Designing a minibinder for a DUF302 protein

The target is a DUF302 domain-containing protein from Catenuloplanes, and the sequence used may be just one domain of it. Its binding site is a largely helical surface bordered by loops.

Target sequence: MSATARHLAFALQALGETTNDVAEFLTAGGWTGLRSDGRACPIAIYLSSVVPNISDVYVTPYELVVVTADGEEIDTVLPVGPSDFVSAFDDGAYDDLAAVITDEFGEVTDDLER

Starting minibinder, 82 residues: SVSEEELLRIIEFAKEQAKKSGEDEIDVEYTLDDGSVLIVRVLYDPDTGDLMFAPSKKQEATAEHYAIIGRLQVLFNELKRQ

Co-folded model of the target and the binder:
Amino acid sequence: MSATARHLAFALQALGETTNDVAEFLTAGGWTGLRSDGRACPIAIYLSSVVPNISDVYVTPYELVVVTADGEEIDTVLPVGPSDFVSAFDDGAYDDLAAVITDEFGEVTDDLER
Amino acid sequence: SVSEEELLRIIEFAKEQAKKSGEDEIDVEYTLDDGSVLIVRVLYDPDTGDLMFAPSKKQEATAEHYAIIGRLQVLFNELKRQ
Repeated sequence: MSATARHLAFALQALGETTNDVAEFLTAGGWTGLRSDGRACPIAIYLSSVVPNISDVYVTPYELVVVTADGEEIDTVLPVGPSDFVSAFDDGAYDDLAAVITDEFGEVTDDLER
Repeated sequence: SVSEEELLRIIEFAKEQAKKSGEDEIDVEYTLDDGSVLIVRVLYDPDTGDLMFAPSKKQEATAEHYAIIGRLQVLFNELKRQ
């Protein structure tokens, strides 16, 4: 098992076992992300931030793909808690973890004071 | 609530415990300033200095525990960048 694969497994364990546990952890760290965007969801942002030597990450409820700086591709599945979190988040739950979208439309921030 | 100063103490304590153990992944028990006990799972890479935190299976994590663990990770990452 590569060092990156070990660090990845540990980081996934840290997220917790239920959707709410995952949300609490992500909220505390400020790992906000975009809905329905596997490269920019809160879990993708978190993994890119904490796992060393990641060059790319893609997260869905059913698949996690990580590319390392050395070009190694790790293709695996999310644990149940994180998987359930991604599904709930993409369905509109956990607004506090949704990043403000200022994309190709240039929209003004719509943030809630926290 | 846990201050940034206490978070720094937890980080240093966890690093020292990992170094003493000779294991790269251990559970670390810490008594918070309020007297409650936190058990955190720690992964330490002595070659890179990387340190990661997770809830320990030895303790049923509360919402406060998840919050502390997330804050530990963010603070350590900031220290590492410096």

The binder's strands lie against the target's Arg6, His7, Phe10 and Ala14, while its second helix meets the target's Phe25, Gly29, Trp31 and Val50. All structures and binding effects here are computed, not measured. Each trial mutates the best design so far, called the parent sequence, and is compared with it.

1. What does A54Y do in the binder's third strand? The variant is predicted to bind far worse, so the parent sequence stays. Ala54 rests against the target's Phe10 and Ala14, whereas the tyrosine variant cannot be placed reliably on the target. A space suited to a methyl group probably cannot hold a phenol ring.

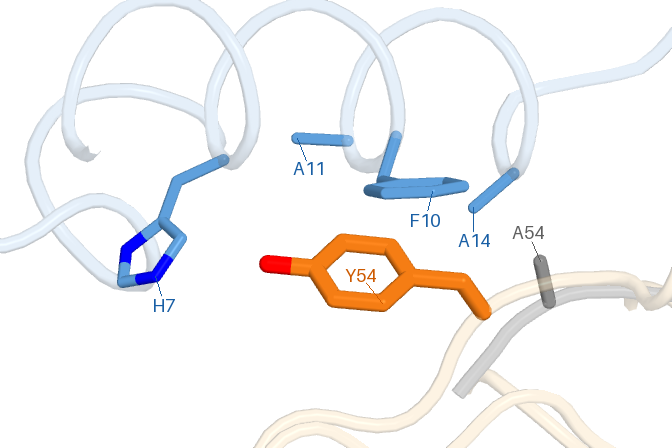
A54Y near the target's His7, Phe10, Ala11 and Ala14, with the old side chain gray, the new one orange and target residues blue. The close-ups each come from a single predicted structure, whose polar contacts are dashed; the text goes by what most predictions agree on, which may be fewer bonds.

2. How does D24E, in a binder loop, compare? Predicted affinity is essentially unchanged, and Asp24 stays. Aspartate lies against the target's Arg6 and forms a salt bridge with it. The longer glutamate gives up the packing but keeps the charge pairing, so either acid seems to serve.

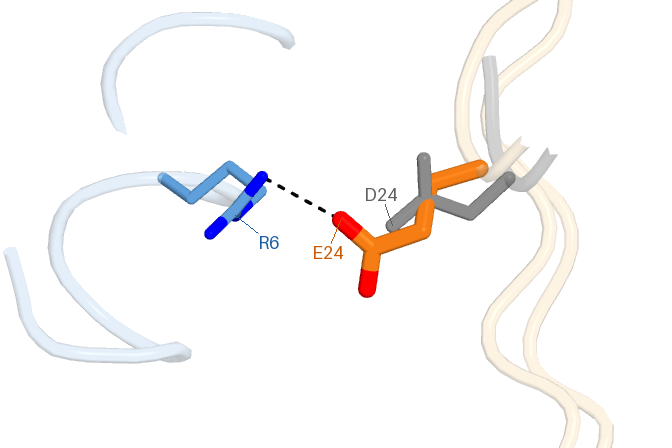
D24E beside the target's Arg6.

3. What follows from K20E + A63F, in the first and second helices respectively? This design is predicted to bind much more tightly and becomes the parent sequence. Binder position 20 makes no lasting target contact as lysine or glutamate. Ala63 only grazes the target's Glu24, but Phe63 spreads over Glu24, Thr27 and Ala28. The binder's Tyr66 also gains contact with Glu24, and the salt bridge to the target's Arg6 passes from Asp24 to Asp45. Burying more surface under the ring is a plausible cause, although neither mutation is tested alone.

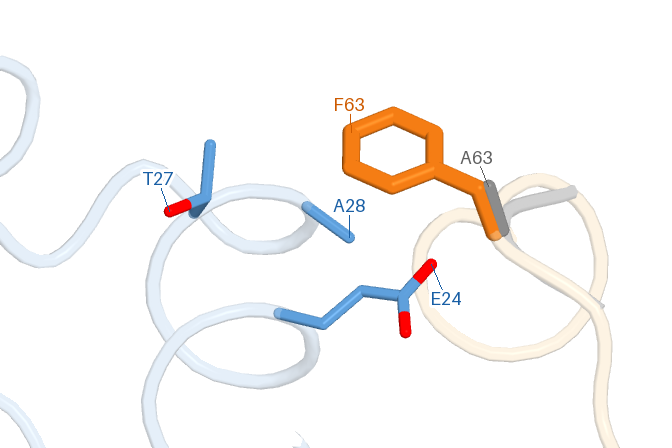
A63F with the target's Glu24, Thr27 and Ala28, the old binder laid onto the new pose.

4. And G70N, in the second helix? The variant is expected to be a stronger binder, and it is the new parent sequence. Gly70 scarcely reaches the target's Trp31. Asn70 hydrogen bonds to Trp31 and to the backbone of the target's Phe25, while nestling against Phe25 and Gly29. Nearby, the binder's Ile69 gains contact with Phe25, and Val74 with Trp31. A compact amide appears to fill a gap while satisfying the polar groups around it.

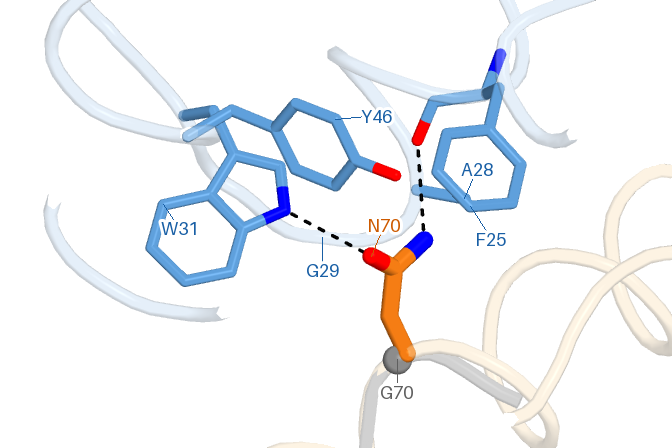
G70N among the target's Phe25, Ala28, Gly29, Trp31 and Tyr46.

5. What happens with A54Y + P55E in the third strand? Predicted affinity is far lower, and the pair is dropped. In the parent sequence, Ala54 touches the target's Phe10 and Ala14, and Pro55 touches Ala14 and Phe25. The variant has no dependable binding pose. Given trial 1, tyrosine may be enough to explain this. A charge on this nonpolar patch could add to the cost, but that effect is not isolated.

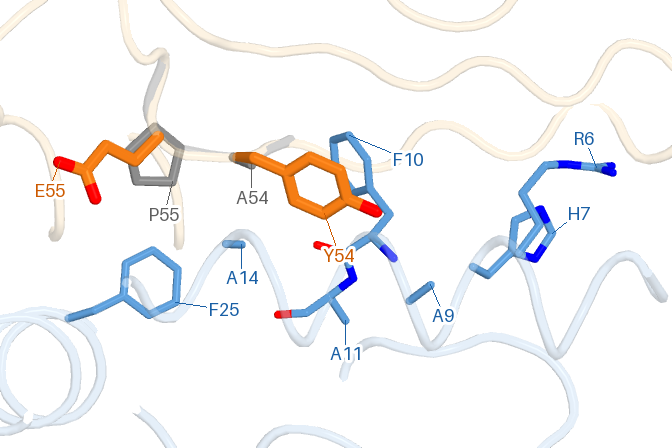
A54Y + P55E near the target's Phe10, Ala14 and Phe25, the variant laid onto the earlier design's pose.

6. How does D45N fare in the second strand? It is predicted to bind more weakly, so Asp45 stays. Aspartate forms a salt bridge with the target's Arg6, and both hydrogen bonds to and leans on His7. Asparagine merely brushes the target's Ala3 and His7, and the binder's Ile69 loses contact with Phe25. Since the side chains are similar in size, the missing charge is the likely cause.

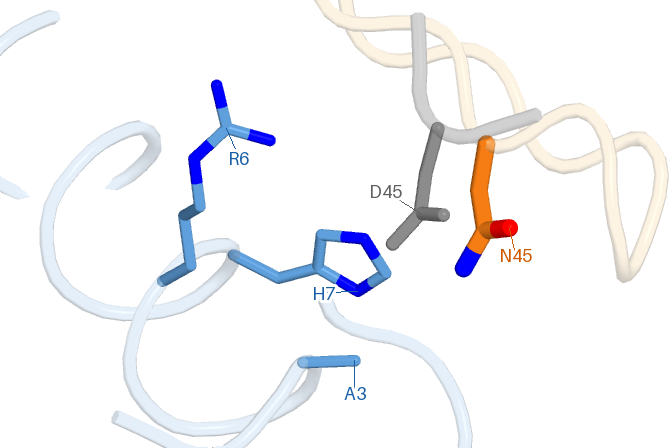
D45N near the target's Ala3, Arg6 and His7.

7. What is the effect of Y66F in the second helix? Predicted binding is about the same, and Tyr66 is retained. Both rings sit against the target's Glu24 and Phe25, suggesting that the hydroxyl contributes little.

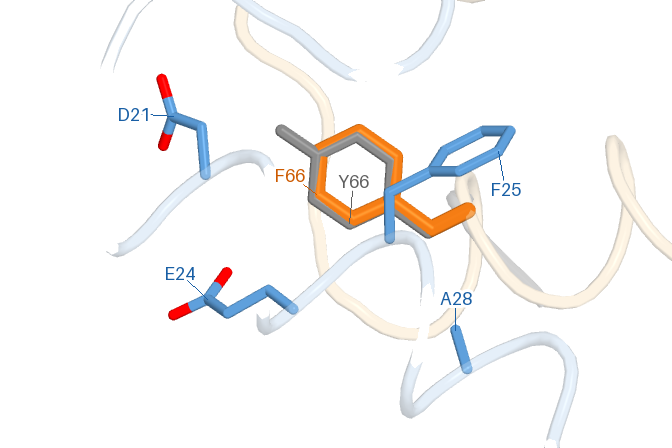
Y66F with the target's Asp21, Glu24, Phe25 and Ala28.

8. Where does N70Y lead? The variant is expected to be a much weaker binder and is set aside. Tyr70 touches the target's Gly29 and Trp31 but loses asparagine's hydrogen bonds and its contact with Phe25. The binder's Tyr66 picks up Ala28, while Ile69 loses Phe25 and Val74 loses Trp31. The ring probably disturbs the seating of the helix as well as leaving polar partners unmet.

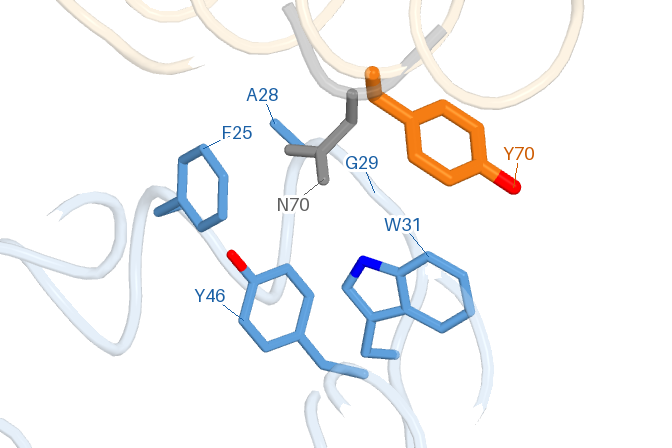
N70Y among the target's Phe25, Ala28, Gly29, Trp31 and Tyr46.

9. What about D50F + Y66K, in the third strand and second helix? Predicted affinity holds level, so the parent sequence stands. Phe50 meets the target's His7 and Pro52, just as Asp50 does. Lys66 preserves the packing on the target's Glu24 and Phe25 and adds a salt bridge to Glu24. The binder's Phe63 gains contact with Glu24, while Asp45 stops leaning on His7. The mutations could each be neutral, or they could cancel.

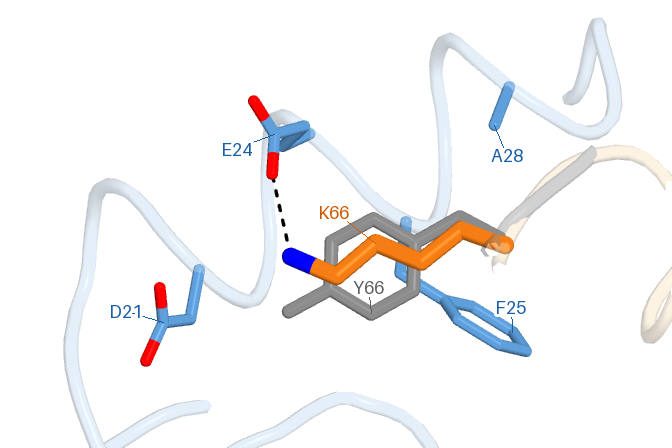
Y66K with the target's Asp21, Glu24, Phe25 and Ala28.

10. What comes of S36T + K80M, in the second strand and second helix? There is no appreciable change in predicted binding, and neither is adopted. These binder positions make no persistent contact with the target before or after, which fits the result.

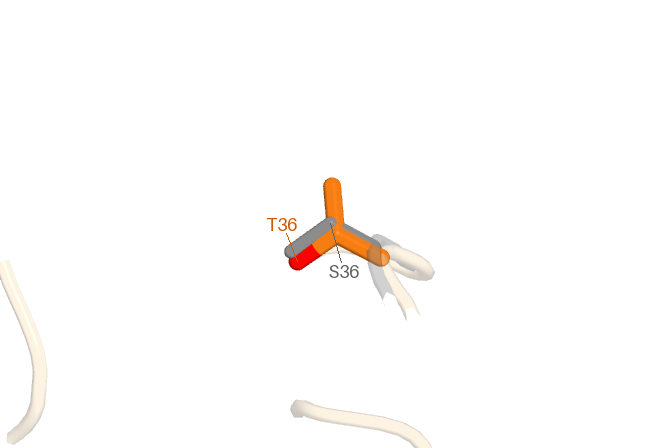
S36T, with no target residue close enough to be drawn.

11. How does D45E compare? It is predicted to bind about as well as the parent sequence, which stays. Glu45 keeps the salt bridge to the target's Arg6 and the packing on His7, but not the hydrogen bond. The binder's Met52 gains contact with the target's Val50. Together with trial 6, this suggests that charge matters more here than length.

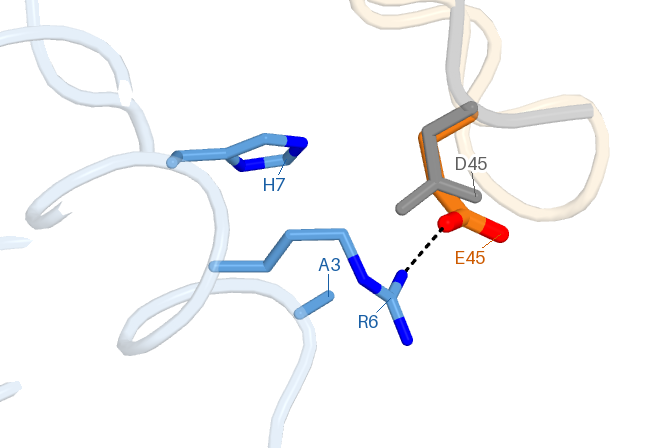
D45E near the target's Ala3, Arg6 and His7.

12. What does Y66K do alone? Predicted affinity is similar, and the mutation is not kept. Lysine again covers the target's Glu24 and Phe25 and pairs with the Glu24 charge, while the binder's Phe63 gains contact with Glu24. An exposed salt bridge may barely repay the cost of displacing water. By comparison with trial 9, D50F also looks roughly neutral.

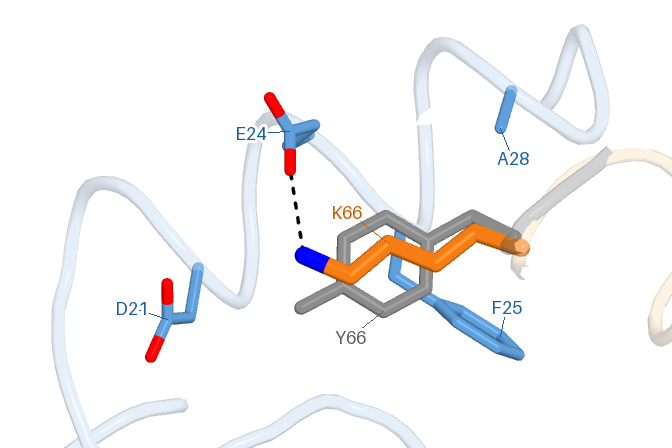
Y66K beside the target's Asp21, Glu24, Phe25 and Ala28.

13. How does Y66H + N70M fare in the second helix? The pair is predicted to bind worse and is not carried forward. His66 maintains contact with the target's Glu24 and Phe25. Met70 touches the target's Phe25, Gly29, Trp31 and Tyr46, but lacks asparagine's hydrogen bonds. The binder's Ile69 also loses Phe25, and Asn77 loses its hydrogen bond to the target's Ser49 backbone. The tolerance of position 66 makes methionine the likelier cause, though it is not tested alone.

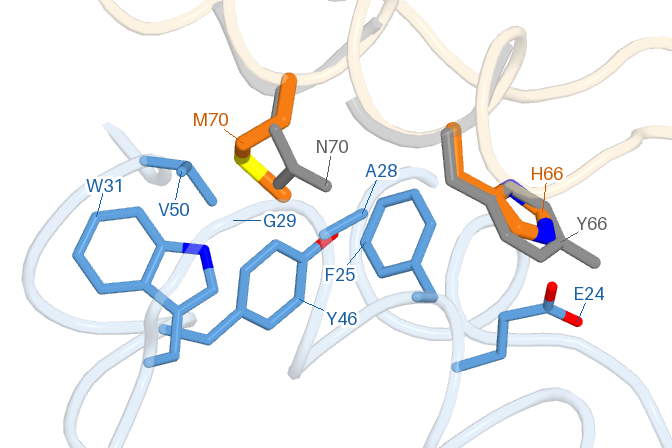
Y66H + N70M with the target's Glu24, Phe25, Gly29, Trp31 and Tyr46.

14. What does Q73R bring to the second helix? Predicted affinity is much lower, so Gln73 remains. Glutamine rests on the target's Val50. Arginine keeps that contact, reaches Phe25 and Tyr46, and hydrogen bonds to Tyr46. These contacts do not explain the loss. One possibility is that a large charged group is costly to bury among mostly nonpolar residues.

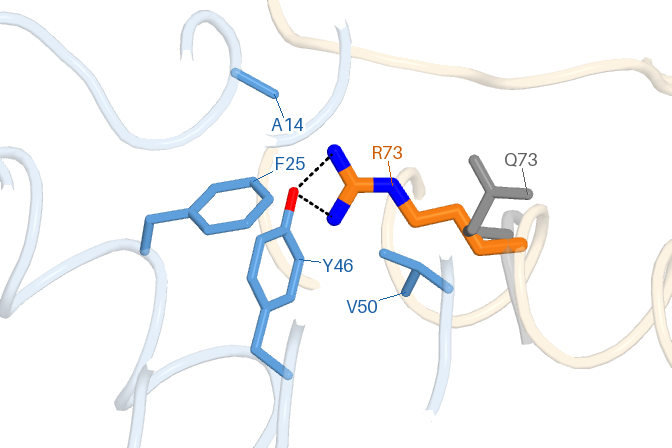
Q73R among the target's Ala14, Phe25, Tyr46 and Val50.

15. And L43A, in the second strand? The variant is expected to be a comparable binder, and Leu43 stays. Leucine touches the target's Arg6 and Phe10, while alanine reaches only Phe10. The binder's Asp45 also loses its hold on His7, and Asn77 its hydrogen bond to Ser49. The contacts leave unclear why these losses cost so little.

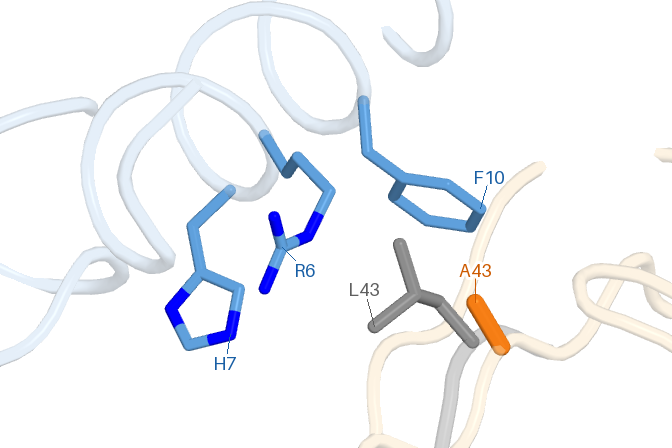
L43A near the target's Arg6, His7 and Phe10.

16. What is the result of D50T in the third strand? Predicted binding hardly moves, leaving the parent sequence in place. Threonine lies against the target's His7 and Pro52 as aspartate does, and the binder's Thr48 gains contact with His7. Position 50 seems to need no particular charge or size.

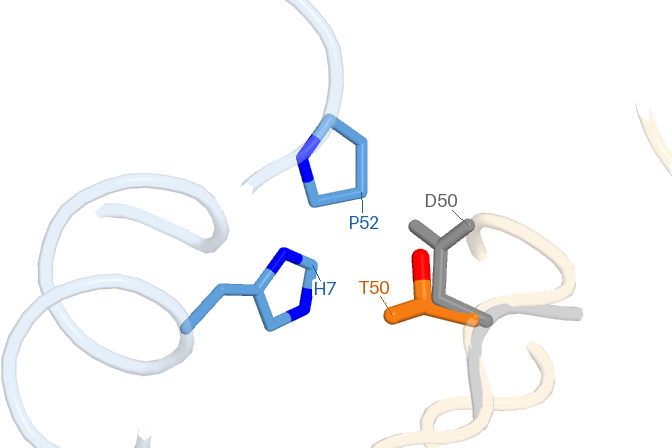
D50T with the target's His7 and Pro52.

17. How does T48F, in a binder loop, compare? Predicted affinity is about the same, and Thr48 is retained. Threonine skims the target's Ala3 and His7, whereas phenylalanine makes no stable contact. The binder's Met52 gains the target's Val50, but Asp45 loses its salt bridge to Arg6 and its hydrogen bond to His7. That salt bridge alone may therefore not explain the preference for an acid at position 45.

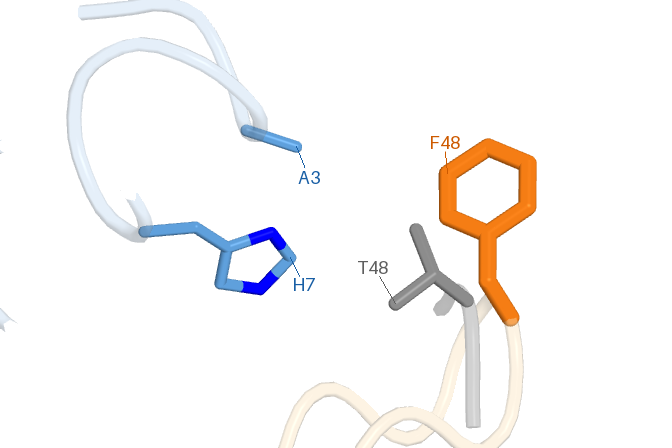
T48F near the target's Ala3 and His7.

The best design is the one from trial 4, carrying K20E + A63F + G70N. It is predicted to bind far more tightly than the starting design, with a confidently modelled interface.

Final sequence: SVSEEELLRIIEFAKEQAKESGEDEIDVEYTLDDGSVLIVRVLYDPDTGDLMFAPSKKQEATFEHYAIINRLQVLFNELKRQ

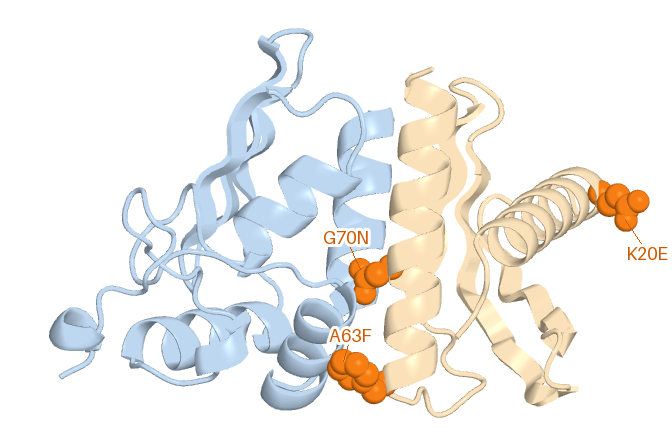
The whole final complex, with the target pale blue, the binder pale orange and the side chains that differ from the start as orange spheres.

Along the binder's second helix, the predictions favor a compact hydrogen-bonding side chain, Asn70, that reaches the target's Trp31 and Phe25 backbone. They also favor Phe63 over the target's Thr27 and Ala28, though it arrives together with Glu20. The binder's Ile69, Gln73, Val74 and Asn77 complete this face against the target's Phe25, Trp31, Ser49 and Val50.

On the strands, the predictions favor an acid at position 45 near the target's Arg6 and His7, and a small residue at 54 against Phe10 and Ala14. Met52 and Pro55 supply further nonpolar contact. Binder positions 24, 43, 48, 50 and 66 tolerate the substitutions tried. The predictions argue against tyrosine at 54 or 70, arginine at 73, asparagine at 45 and probably methionine at 70.